The target is an AAA+ ATPase domain-containing protein from the candidate phyla bacteria, and the sequence shown may be just one domain of it.

Target sequence: MRNILLTGKPGVGKTTLILKVLGSPNLDARGFYTREIRKGNVRLGFELVEIGGSRRDVFAHIGFEKIHRVGKYGVDISVLEEIGAEAIKKGIEEKSLIVIDEIGKMELYSKRFREAVTLALNSSSPVLATITMSPLPFVKDIKQRKDVSILEVTRNNRDELLRKLIKKLEGLK

The starting design is a 70-residue minibinder with an acidic opening loop and two helices: QLNFDDDDDDDYGSDSRPEVLKALLEWYIDEAKKMKNKEEFRKFSKAFVPMLENVMKVLDEEEEEEEEEQ

The site includes a strand surface around target Ile37 to Leu44, a stretch from His61 to Lys72, and a helix bearing Thr16 to Lys20. Nothing here is measured; every structure and outcome is a prediction. Each round mutates the template, meaning the best binder so far.

Do isoleucine in place of Phe4 and leucine in place of Asp7 give better affinity than the template has? No, predicted affinity is about equal. The binder's loop gives up the packing of Phe4 against target Thr16, Leu17, Lys20 and Arg158. In a shifted pose, Leu7 finds target Phe46, perhaps compensating. The template stays.

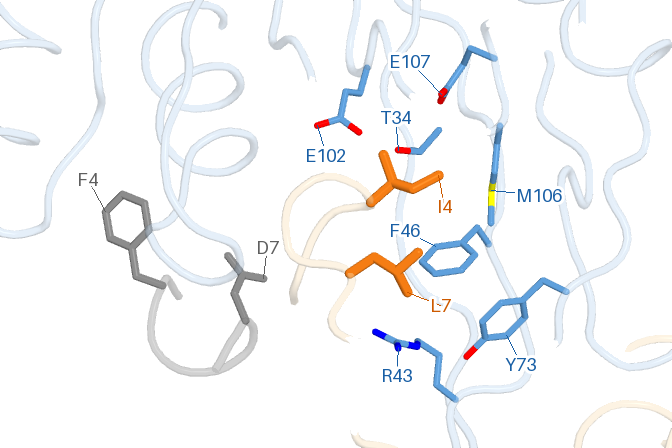
Isoleucine in place of Phe4 and leucine in place of Asp7 near target Phe46, old binder laid onto the new pose, with old side chains gray, new ones orange and target residues blue. Each close-up shows one of several predicted models, with close polar atoms joined by dashes; some don't hold up in repeat predictions, and the text doesn't count them.

If we put glutamate in place of Asp5, glycine in place of Asn54 and glutamate in place of Lys57, do we lose affinity? Yes, predicted affinity falls sharply, and no reliable pose emerges. In the second helix, Asn54 hydrogen-bonds to the backbone of target Ile62 and Phe64. Glycine has no side chain to do this and can loosen a helix, making it the likeliest culprit.

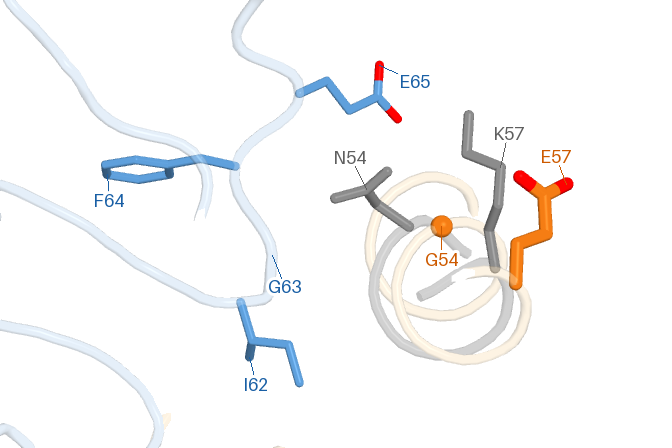
Glycine in place of Asn54 and glutamate in place of Lys57, with target Ile62 to Glu65.

What happens to binding with lysine in place of Ala47 and alanine in place of Glu69? It is predicted to improve, and this becomes the template. Neither second-helix position holds a steady target contact before or after, and binder Glu61 even loses its salt bridge to target Arg69. The contacts do not explain the gain.

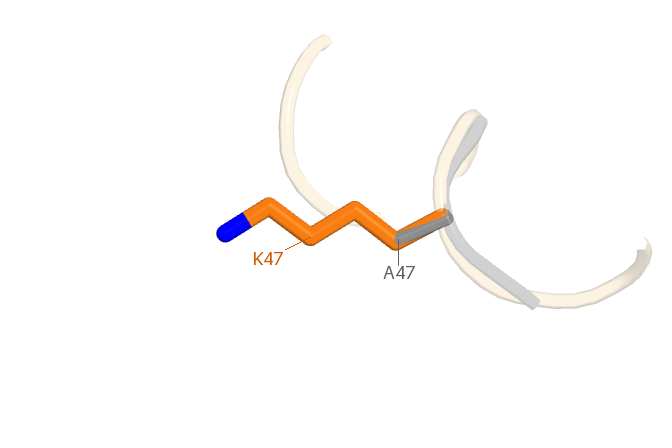
Lysine in place of Ala47, with no target residue close enough to draw.

Do glutamate in place of Asp8, leucine in place of Ala23 and tyrosine in place of Lys57 raise affinity? No, predicted affinity is far poorer, with no dependable pose. Asp8 and Lys57 only graze the target, but Ala23, in the first helix, nestles against target Val42 and Leu44. Leucine may be too bulky there.

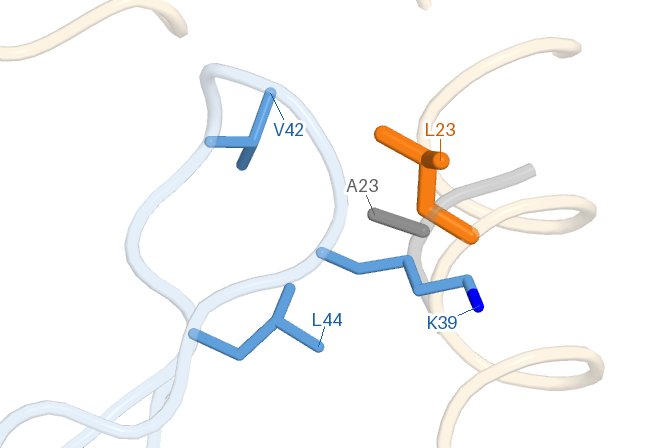
Leucine in place of Ala23, with target Lys39, Val42 and Leu44.

With phenylalanine in place of both Leu2 and Leu24, do we lose affinity? No, the prediction is a gain, and both mutations join the template. In the loop, Phe2 keeps contact with target Leu19 but not Lys20. In the first helix, Phe24 packs against target His61, which leucine only brushed, so the larger ring may fill a gap. Binder Glu61 regains its salt bridge, while Asn54 loses its hydrogen bond to target Phe64.

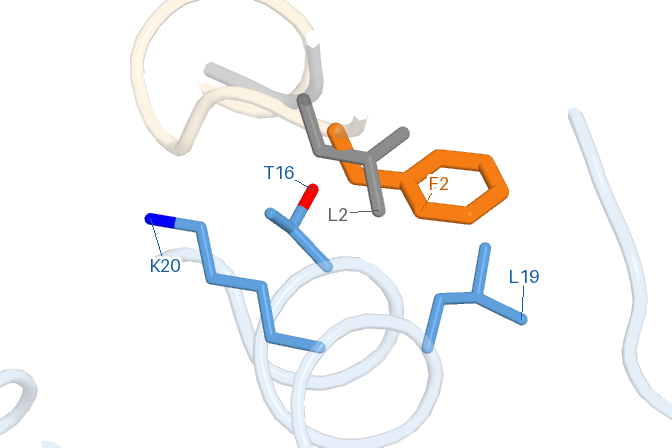
Phenylalanine in place of Leu2, with target Thr16, Leu19 and Lys20.

How does binding respond to proline in place of Asp15, arginine in place of Pro18 and glutamate in place of Lys57? It improves in the model, so all three are carried forward. Pro15 rests on target Val42 as aspartate did, the other two make no lasting contact, and binder Glu26 leaves target Lys39. Proline may stiffen the loop and suit valine better than a charge does, but no single mutation can be credited.

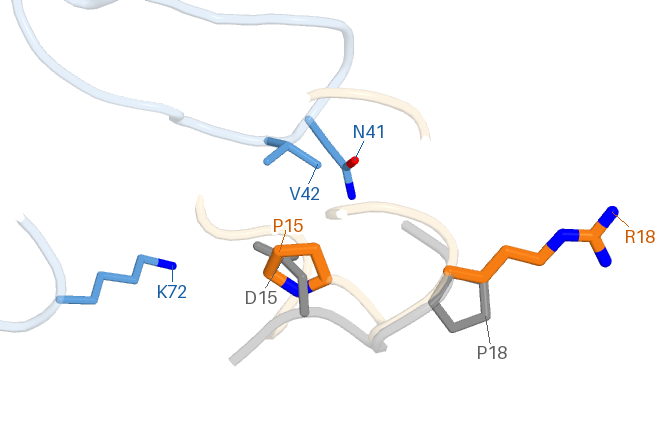
Proline in place of Asp15 and arginine in place of Pro18, with target Asn41, Val42 and Lys72.

Do aspartate in place of Tyr12, asparagine in place of Met51 and aspartate in place of Val58 give better affinity? No, computed affinity is much poorer. The binder adopts a different pose, where Asp58 trades packing on target Lys72 for salt bridges to Lys66 and Arg69. Asn51 loses methionine's contacts with target His61, Gly63 and Phe64, and the new charge pairs apparently cannot make up for that.

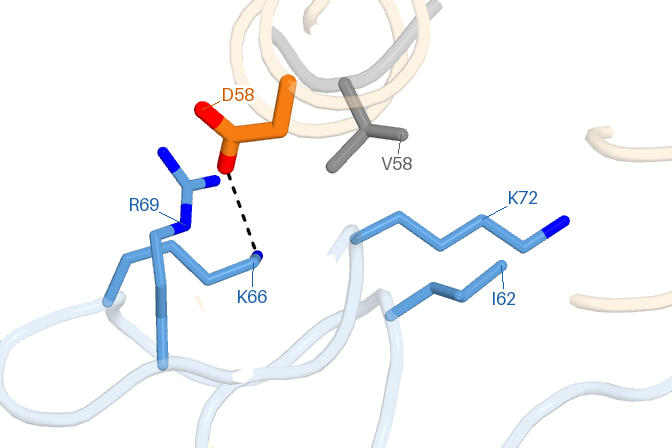
Aspartate in place of Val58, with target Ile62, Lys66, Arg69 and Lys72.

If we choose methionine in place of Asp8, glutamine in place of Asn54 and aspartate in place of Glu61, does affinity drop? Yes, steeply, according to the prediction. Met8 cannot keep the salt bridge that Asp8 now forms with target Arg155. Gln54 loses the template's hydrogen bond to the backbone of target Gly63, and Asp61 loses target Arg69. Side-chain length may matter at both helix positions, though these losses cannot be separated.

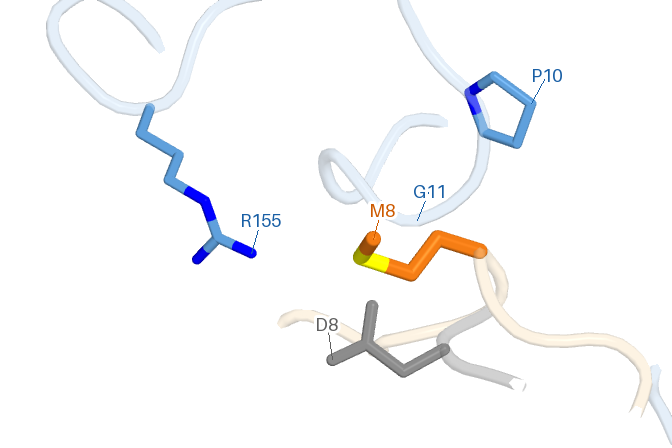
Methionine in place of Asp8, old binder laid onto the new pose, with target Pro10, Gly11 and Arg155.

What happens with tyrosine in place of Phe4, leucine in place of Arg42 and lysine in place of Glu53? Predicted binding is roughly unchanged, and the template stays. The pose shifts, and Tyr4 leaves the target helix for Met106, while the other two positions remain out of steady contact. The loop seems to have several comparable resting places.

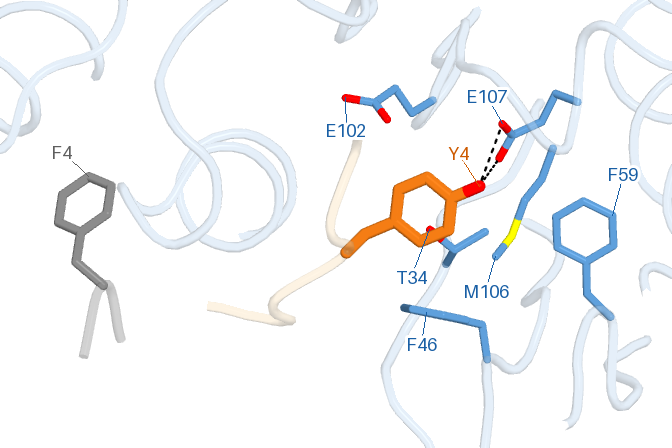
Tyrosine in place of Phe4, old binder laid onto the new pose, with target residues including Phe46 and Met106.

Do serine in place of Asn3 and alanine in place of Glu68 strengthen binding? No, modelled affinity is about equal, so neither is kept. Asn3 grazes target Thr16, and serine only adds a light touch on Lys20. Binder position 68 has no firm contact either way.

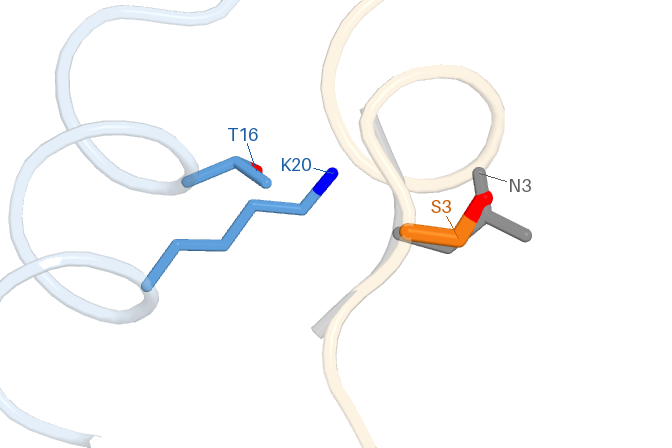
Serine in place of Asn3, with target Thr16 and Lys20.

If we make aspartate in place of Ala23 and phenylalanine in place of Trp27, do we lose affinity? Yes, predicted affinity falls a long way, and no trustworthy pose remains. Trp27 spans target Ile37, Lys39, Leu44 and His61, which a smaller ring may cover poorly. Aspartate would also push a charge against the nonpolar target Val42 and Leu44. Either could be responsible.

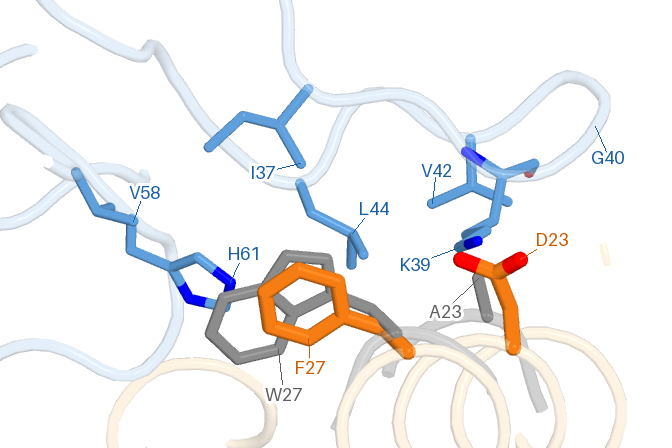
Phenylalanine in place of Trp27 and aspartate in place of Ala23, laid onto the earlier pose, with target Ile37, Lys39, Val42, Leu44 and His61.

What becomes of binding with leucine in place of Phe4 and glutamate in place of Asp8? Little changes in the prediction, and the template stands. In a shifted pose, Leu4 only skims target Gly11, Glu8 loses target Arg155, and binder Phe2 leaves target Leu19. These loop contacts appear dispensable.

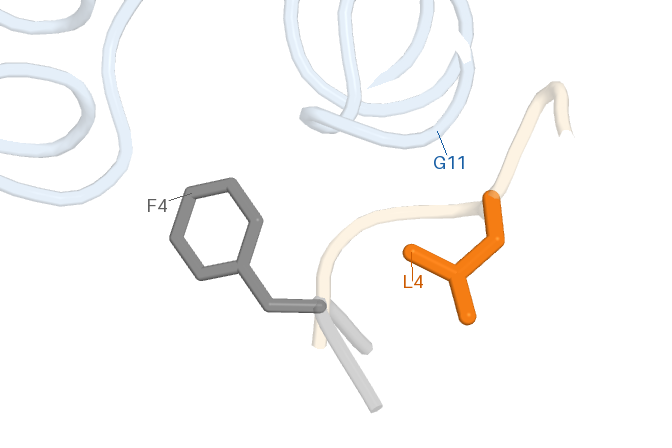
Leucine in place of Phe4, old binder laid onto the new pose, with target Gly11.

Do serine in place of Asn3 and threonine in place of Ser45 improve on the template? No, expected affinity is much the same, and we keep neither. Ser3 again brushes target Thr16 and Lys20, and position 45 in the second helix makes no steady contact with either side chain.

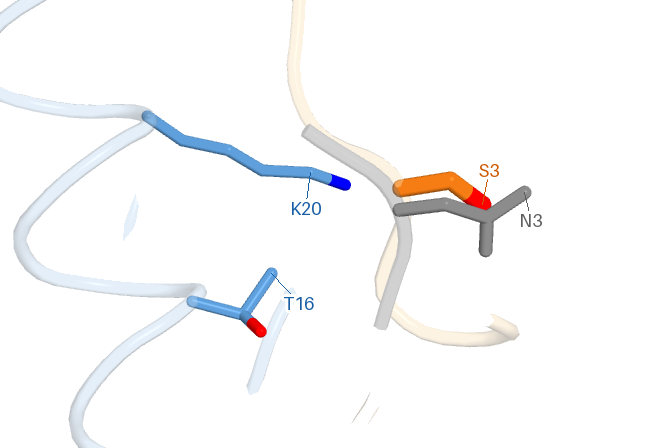
Serine in place of Asn3, beside target Thr16 and Lys20.

With asparagine in place of Phe2 and phenylalanine in place of Asp7, does affinity suffer? No, predicted affinity holds about level, leaving the template as it is. The pose shifts: Asn2 lets go of target Leu19, and position 7 moves from target Gly13 and Thr16 to Val70 and Lys105. Once more, the loop seems to swap one foothold for another.

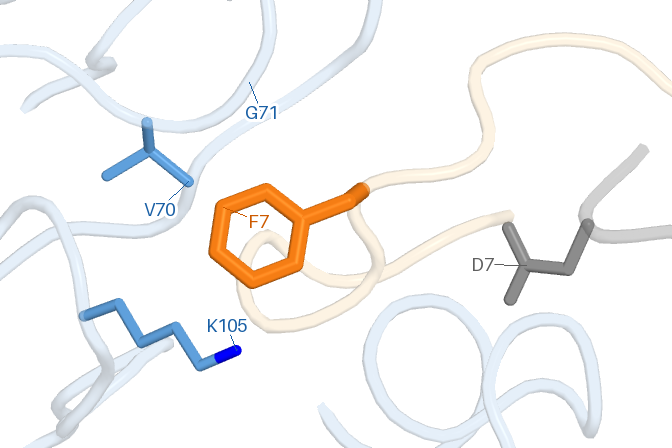
Phenylalanine in place of Asp7, old binder laid onto the new pose, with target Val70, Gly71 and Lys105.

What happens if we go with glutamate in place of both Asp7 and Met51? Binding is predicted to get much weaker. Glu7 gains hydrogen bonds to the backbone of target Lys14, Thr15 and Thr16. But Glu51 gives up methionine's packing and sits near the like-charged target Glu65, and the shifted pose costs binder Ala23, Trp27 and Asn54 some contacts. As with asparagine earlier, a polar residue at 51 is the likely problem.

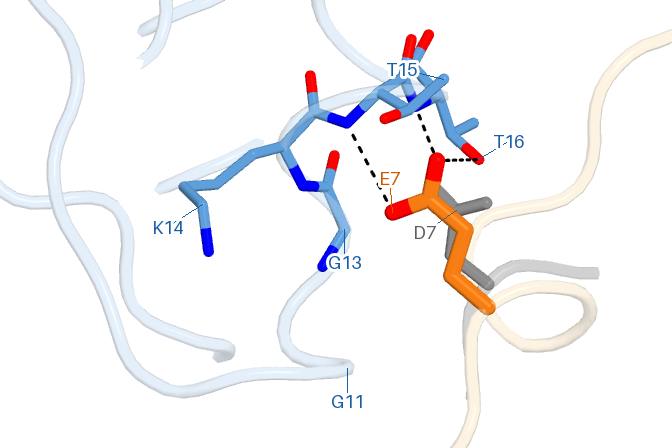
Glutamate in place of Asp7, with target Gly11 and Gly13 to Thr16.

Do alanine in place of Val20 and glutamine in place of Glu61 give better affinity? No, predicted affinity is far poorer. Neutral Gln61 loses the salt bridge to target Arg69, and Ala20, in the first helix, loses valine's slight touch on target Val42. The pose shifts, weakening the packing of binder Ala23, Trp27 and Met51. An earlier template improved without that bridge, so its loss may not be the whole explanation.

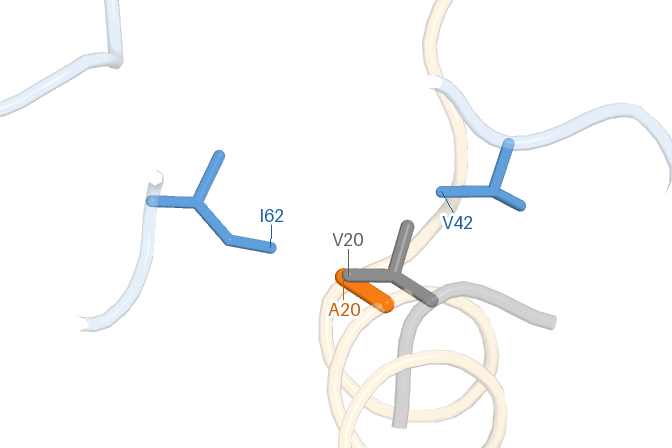
Alanine in place of Val20, with target Val42 and Ile62.

If we take valine in place of Ala23, proline in place of Asp30 and phenylalanine in place of Glu61, do we lose affinity? Yes, computed affinity falls heavily, with no convincing pose. Valine may crowd target Val42 and Leu44, proline can break the first helix, and the acids that paired with target Lys39 and Arg69 are both gone.

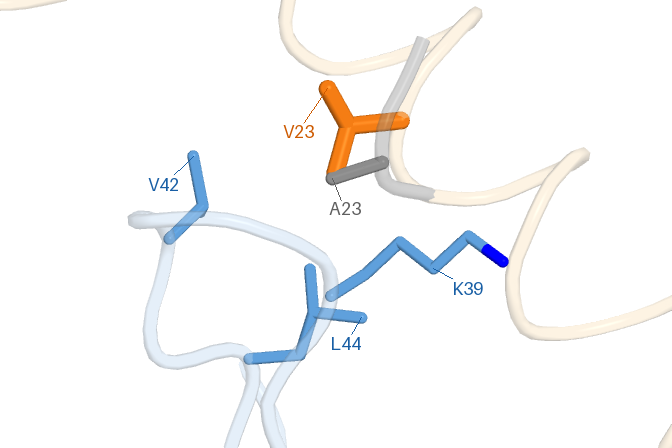
Valine in place of Ala23, with target Lys39, Val42 and Leu44.

The best design overall is the template reached in the sixth round: QFNFDDDDDDDYGSPSRREVLKAFLEWYIDEAKKMKNKEEFRKFSKKFVPMLENVMEVLDEEEEEEEEAQ

It carries Phe2, Pro15, Arg18, Phe24, Lys47, Glu57 and Ala69, and is predicted to bind far better than the start, with a confidently modelled interface.

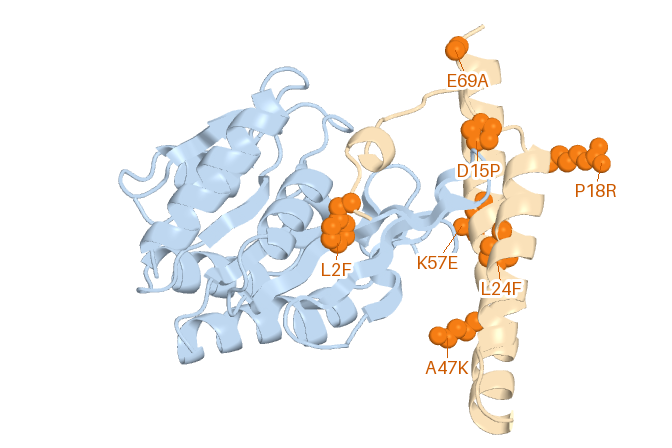
The final complex, target pale blue and binder pale orange, with side chains that differ from the start as orange spheres.

The predictions favor a binder whose helices carry the interface, although mutations always came in groups, so each preference is an inference. The first helix wants a small alanine at 23 against target Val42 and Leu44, a broad tryptophan at 27 across Ile37, Lys39, Leu44 and His61, and phenylalanine at 24 on His61. The second wants nonpolar Met51 on target His61, Gly63 and Phe64, Asn54 bonding to the nearby backbone, and valines at 55 and 58 on target Ile62 and Lys72. Acids at 30 and 61 complement target Lys39 and Arg69.

The start of the loop tolerates considerable change. What the predictions argue against is bulk or charge at 23, a polar residue at 51, replacing Asn54 or Glu61, and gaining new polar contacts at the cost of the helices' packing.